# Reading the interface of a minibinder and a DUF458 protein

The target is a DUF458 domain-containing protein from Thermotogae: MKKGGNVFKLKNPTIGTIEFKDLTNFIELFLENKSYKVWVGTDSHARDGVVTFATAIVIYKVGNGATYFYYVTHERRSYDMYSRLIREAEFSLNTAEFIENHLNLIKPEIHLDIGLNGRSKEVFNVVTGYVKGLGYDYKIKPESFAATNVAHLYTK

The starting design is an 89-residue minibinder: ESDEQRIMRLFRRAMKKYEKPLLREVKRYARERGIDLSKGLDLSKFDEEDGETIFGVVVFYRRDGKRYYIVAAINVNTGEVEVYEEELR

A model of the two together, with the target as the first chain:
Amino acid sequence: MKKGGNVFKLKNPTIGTIEFKDLTNFIELFLENKSYKVWVGTDSHARDGVVTFATAIVIYKVGNGATYFYYVTHERRSYDMYSRLIREAEFSLNTAEFIENHLNLIKPEIHLDIGLNGRSKEVFNVVTGYVKGLGYDYKIKPESFAATNVAHLYTK
Amino acid sequence: ESDEQRIMRLFRRAMKKYEKPLLREVKRYARERGIDLSKGLDLSKFDEEDGETIFGVVVFYRRDGKRYYIVAAINVNTGEVEVYEEELR
Repeated sequence: MKKGGNVFKLKNPTIGTIEFKDLTNFIELFLENKSYKVWVGTDSHARDGVVTFATAIVIYKVGNGATYFYYVTHERRSYDMYSRLIREAEFSLNTAEFIENHLNLIKPEIHLDIGLNGRSKEVFNVVTGYVKGLGYDYKIKPESFAATNVAHLYTK
Repeated sequence: ESDEQRIMRLFRRAMKKYEKPLLREVKRYARERGIDLSKGLDLSKFDEEDGETIFGVVVFYRRDGKRYYIVAAINVNTGEVEVYEEELR
């Protein structure tokens, strides 16, 4: 069975699982046929030799509200800032591809945990180039809500 | 502040304030009815519509080959809490 095909842990790996049909049906009820956007973003936090990555999928109902799903991955690895941002982007892109292939939703926008302040142009160009190279639009801080507002809450 | 920024700010605030209490309400509802939530999935939602602001948690579970969800929701404006169950078809 392909990972993420029939069973997908969306909120906390220790709570449970849901089939994709159940998730699609809930999203339809939430949306009420209104205009919407799909955002995918990842944030991470390193502590005591473990990096916690949280990936959030946000369904934004234009002007009305939002619902979200998330999953958490723990890695016992060392990352420099460059490689950690790339890894965050990898989680988001893999999740976005999953959404497109397995959920009846519009193409996601990738939310990157990158601001314009304090980072090199090289890091910015590599990460955004990676995302655009796979055919996704992106946003950065402060509009990267899936990373900054949702995923961030689950990295600690 | 854009509508997106406002909605996501309010959603985050509601999550911090209400998510855990509402999840406890769902768990109490389930315990009273013998419903097993150990394999359930938790979701949160935030809605503003028709002058109401609603935050809720939703827990999915399975029983006898059917799928259900339990909702615990609060009207943020009034403080009223509602807990109910629906079959997911």

The binder's first helix lies across target W39, Y60, Y68 and F145. Its first strand pairs with the target's backbone around N64 to T67, and its sheet covers target F26. All structures and binding effects here come from computation, not measurement. Each design makes one or more swaps in the reference, the best design so far.

## The helix and the edge of the sheet

To begin simply, what does K16I do to affinity for the target?

Prediction: It leaves it about the same. The helix lysine only grazes target L153, and isoleucine finds no lasting contact, so there seems little to gain or lose.

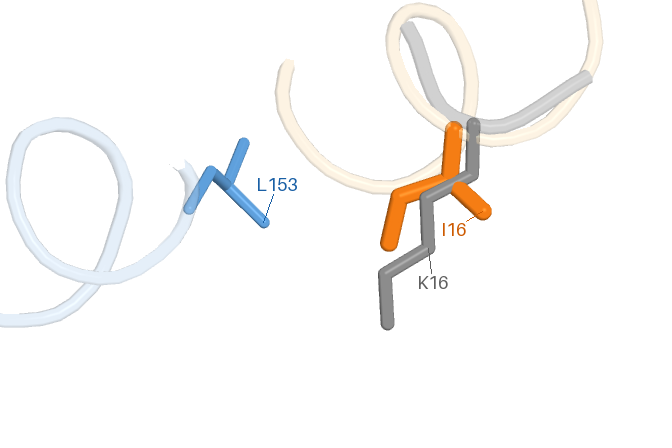
K16I beside target L153, with the old side chain gray, the new one orange and target residues blue. Dashes in these pictures mark polar contacts in a single prediction; some don't hold up in repeat predictions, and the text doesn't count them.

In the model, does E48L tighten or loosen the complex?

Prediction: It loosens it. In the binder's first strand, E48 hydrogen-bonds through its backbone to target N64. Leucine loses those bonds and hardly meets N64, suggesting that a side chain can influence backbone pairing.

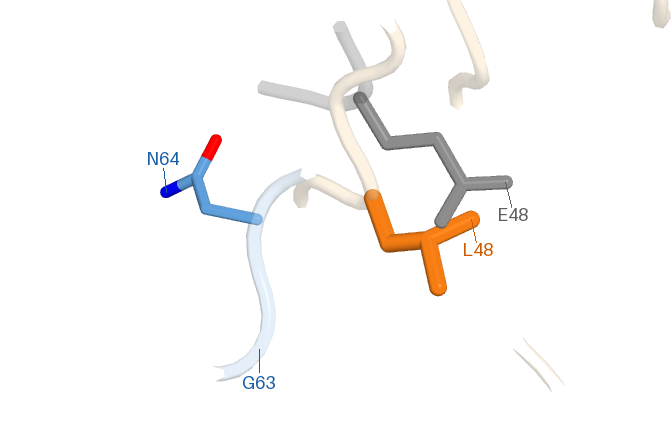
E48L with target G63 and N64.

Is E4V/R67N expected to enhance or reduce affinity?

Prediction: It should reduce it greatly. In the reference, helix residue E4 forms a salt bridge with target K37, and third-strand R67 forms another with target D22. Both charges go, and the binder can no longer be placed reliably. Neither swap can be blamed alone.

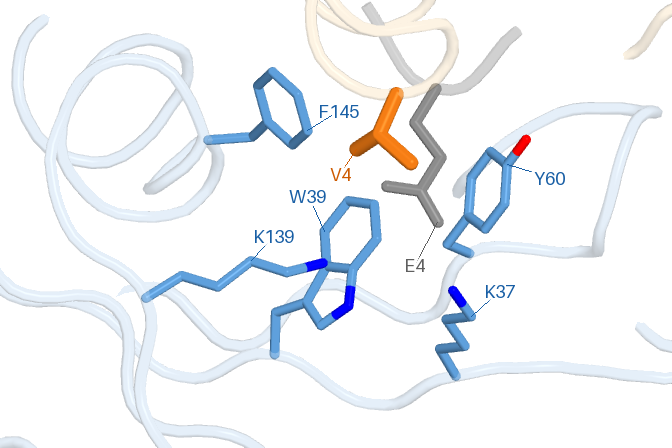
E4V laid onto the earlier pose, with target K37, W39, Y60 and F145.

What does L41M do to affinity?

Prediction: It changes little. This loop leucine touches target L10 and I18, while methionine, also hydrophobic, keeps only I18. The starting design remains the reference.

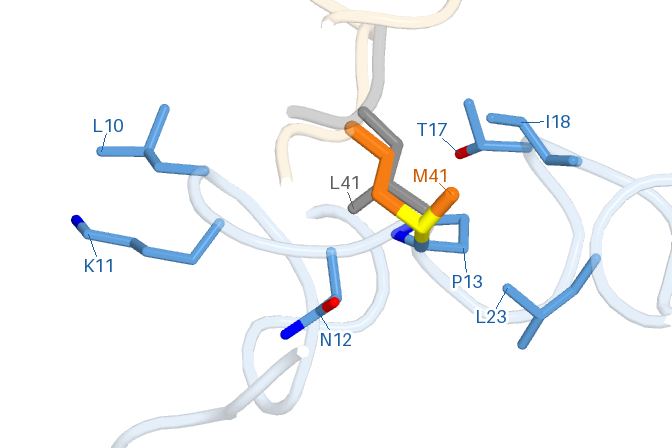
L41M among target residues including L10, I18 and L23.

Does K45T tighten or loosen the modelled complex?

Prediction: It tightens it. The first-strand lysine rests against target F30, whereas threonine meets target F26 and T67. Threonine branches at its beta carbon, a shape that favors strands, and it may suit this aromatic patch better than a long, charged chain. K45T joins the reference.

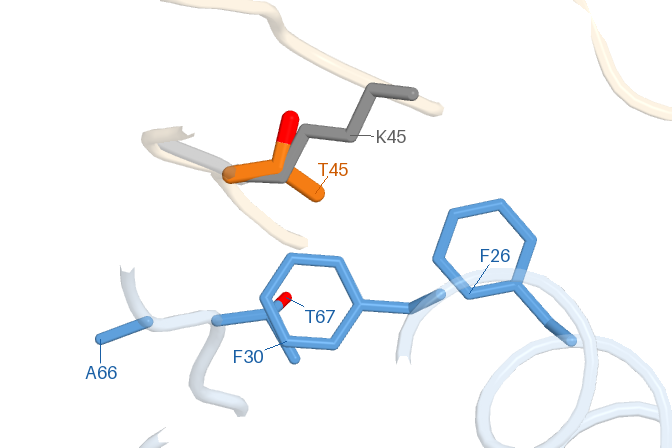
K45T with target F26, F30, A66 and T67.

## Charged and aromatic neighbors

Is E4R expected to be affinity-enhancing or affinity-reducing?

Prediction: Strongly reducing. The binder's glutamate pairs with target K37 and lies against target W39, Y60 and F145. With arginine, no dependable pose emerges. Putting a positive charge beside that lysine plausibly turns attraction into repulsion.

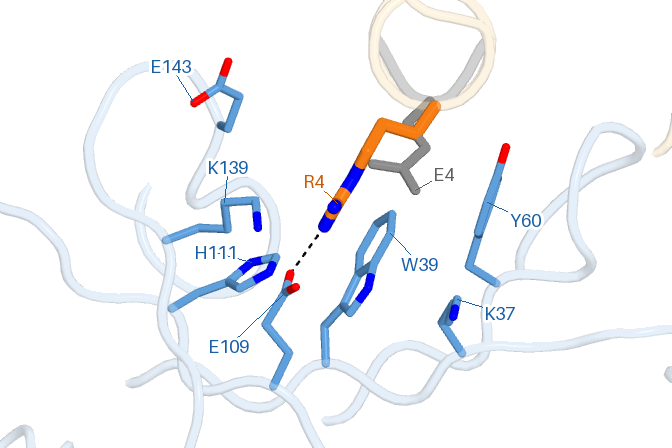
E4R with target residues including K37, W39 and Y60.

What happens to affinity with L43I?

Prediction: It stays about level. Both isomers touch target F26 from the first strand, so this contact appears to tolerate either branching pattern. The reference keeps leucine.

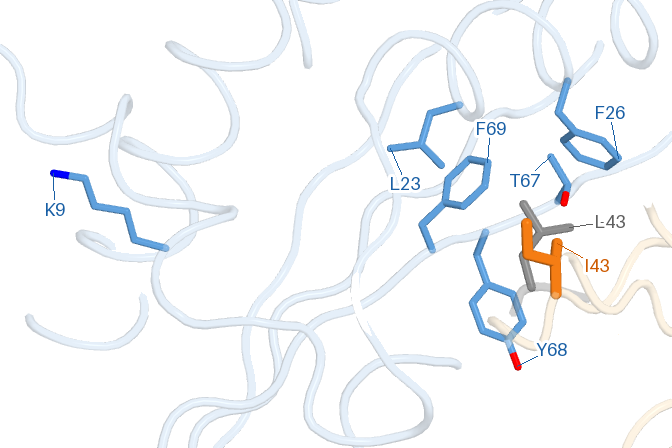
L43I near target L23, F26 and F69.

In the model, does E4W make the complex tighter or looser?

Prediction: Looser. Tryptophan keeps the contacts with target W39, Y60 and F145 and adds E143, but the salt bridge to target K37 disappears and the pose shifts. Every replacement tried for binder E4 removes the negative charge, which extra packing apparently cannot make up for.

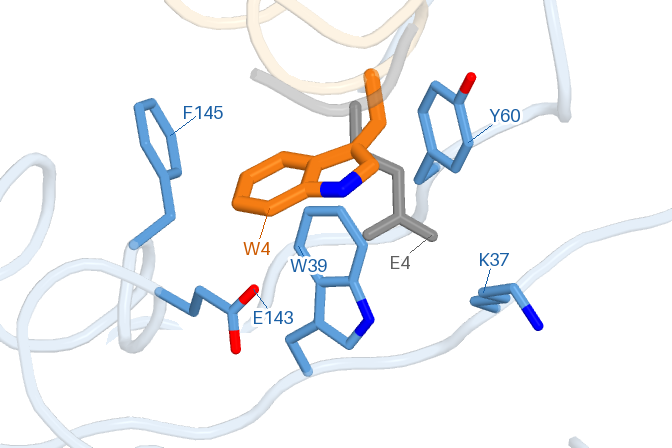
E4W with target K37, W39, Y60, E143 and F145.

Should we expect D47T to enhance or reduce affinity?

Prediction: To enhance it. The first-strand aspartate forms a salt bridge with target K61 but also sits near the like charge of target E32. Threonine gives up both and settles against target F30. Less repulsion and new packing may together outweigh the lost bridge. The reference now carries K45T/D47T.

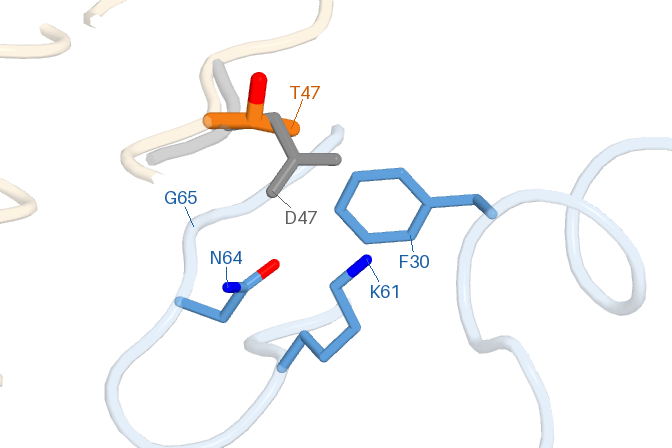
D47T with target F30, K61, N64 and G65.

## The helix face, the paired strand and its loop

What does F11Y/E48D do to affinity?

Prediction: It reduces it. On the helix, tyrosine touches target A66, T67 and Y68, just as phenylalanine does. On the strand, aspartate keeps the backbone pairing with target N64 but loses the other hydrogen bond to that residue. This design alone cannot separate the two effects.

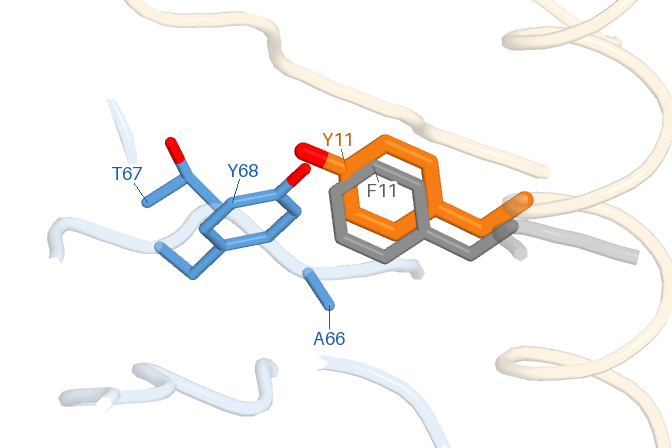
F11Y with target A66, T67 and Y68.

Does I7S/M15W tighten or loosen the computed complex?

Prediction: It loosens it greatly. In the reference helix, I7 fits against target Y60 and G63 to G65, while M15 meets target Y68, V150 and L153. The new design has no trustworthy pose. Serine may remove needed hydrophobic surface, tryptophan may crowd its neighbors, or both.

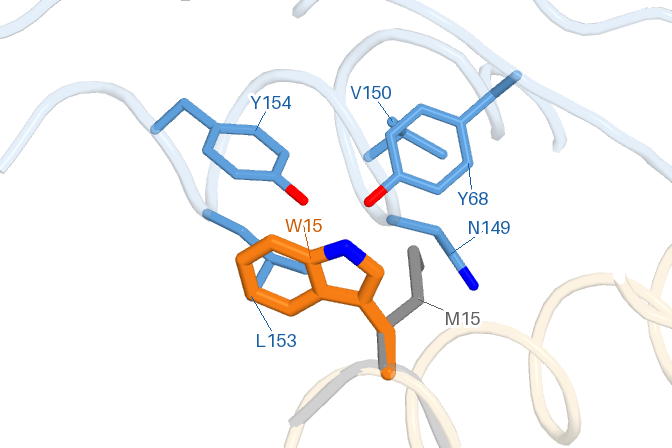
M15W laid onto the earlier pose, with target Y68, V150 and L153.

Is T45Y expected to strengthen or weaken binding?

Prediction: To weaken it. Tyrosine keeps threonine's contact with target T67 but trades target F26 for F30. Since lysine also fares worse than threonine here, the position seems to prefer a compact side chain.

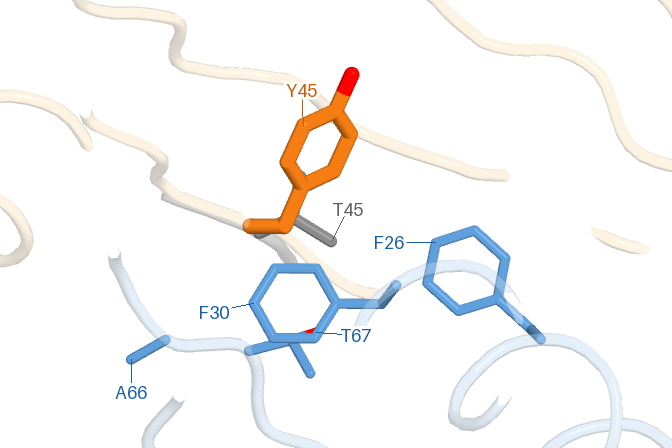
T45Y with target F26, F30, A66 and T67.

What does E48D do to affinity on its own?

Prediction: It reduces it sharply. Aspartate again retains the backbone pairing with target N64 and loses the additional hydrogen bond, while the binder's helix loses contacts with target G63, N149 and L153. The charge is unchanged and leucine also does poorly, so glutamate's length and polarity may both matter. The milder loss with F11Y/E48D hints that F11Y compensates, though the contacts do not show how.

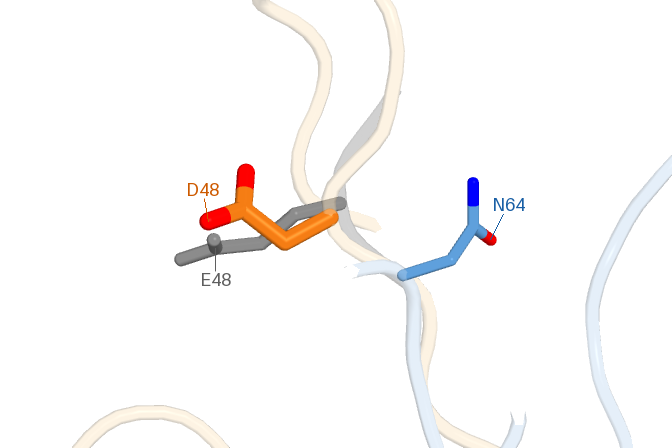
E48D beside target N64.

In the model, does Q5Y tighten or loosen the complex?

Prediction: It loosens it. Glutamine and tyrosine both lean on target F145 from the helix. Elsewhere some contacts form and others vanish, leaving no clear explanation.

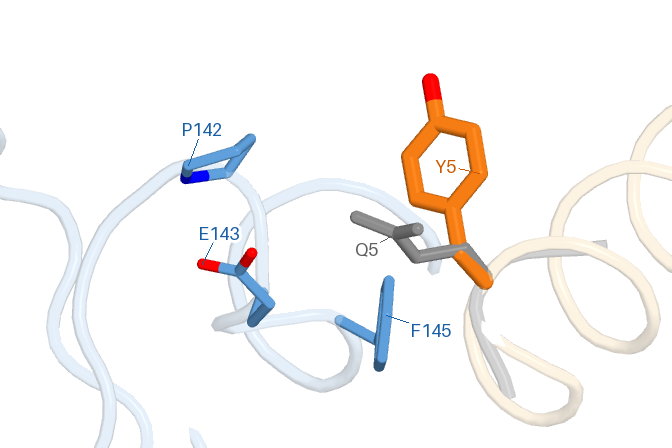
Q5Y with target P142, E143 and F145.

Is L41I/S44H expected to be affinity-enhancing or affinity-reducing?

Prediction: Enhancing. In the loop, the reference's leucine touches target L10 and L23, whereas isoleucine meets target I15, G16 and Y70. In the strand, histidine keeps serine's backbone hydrogen bond to target T67 and its packing against target Y68, but bonds to Y68 through its side chain in place of the backbone pairing. Binder K39, L43 and F60 also gain contacts with target T17, I15 and I18, respectively. A closer fit to that target loop may explain the gain, though neither swap can take sole credit. Both are kept.

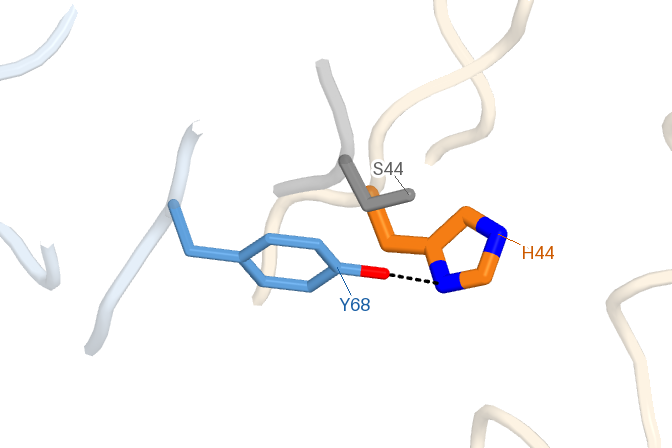
S44H beside target Y68.

## The interface as a whole

The best design carries L41I/S44H/K45T/D47T and is predicted to bind far better than the start: ESDEQRIMRLFRRAMKKYEKPLLREVKRYARERGIDLSKGIDLHTFTEEDGETIFGVVVFYRRDGKRYYIVAAINVNTGEVEVYEEELR

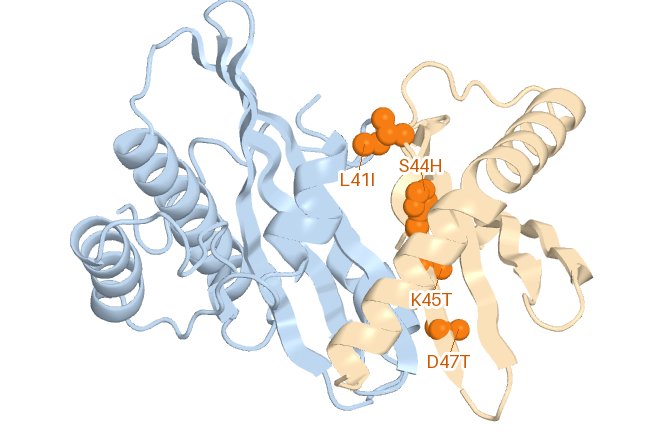
The final complex, with the target pale blue, the binder pale orange and side chains that differ from the start as orange spheres.

On the binder's helix, the predictions favor glutamate at position 4, opposite target K37, and glutamine over tyrosine at 5. Hydrophobic I7, M8, F11 and M15 supply the packing, although their individual contributions are not isolated.

Along the binder's first strand, they favor leucine or isoleucine at 43, compact, uncharged threonine at 45 and 47, and glutamate at 48, where the backbone pairs with target N64. Isoleucine at 41 and histidine at 44 are favored as a pair. Binder V58, F60 and Y69 cover target F26, and binder R67 keeps its salt bridge with target D22.

The predictions argue against removing or reversing the charge at binder position 4, shortening E48 or making it hydrophobic, placing a bulky ring at 45, and combining a small polar residue at 7 with a large aromatic one at 15.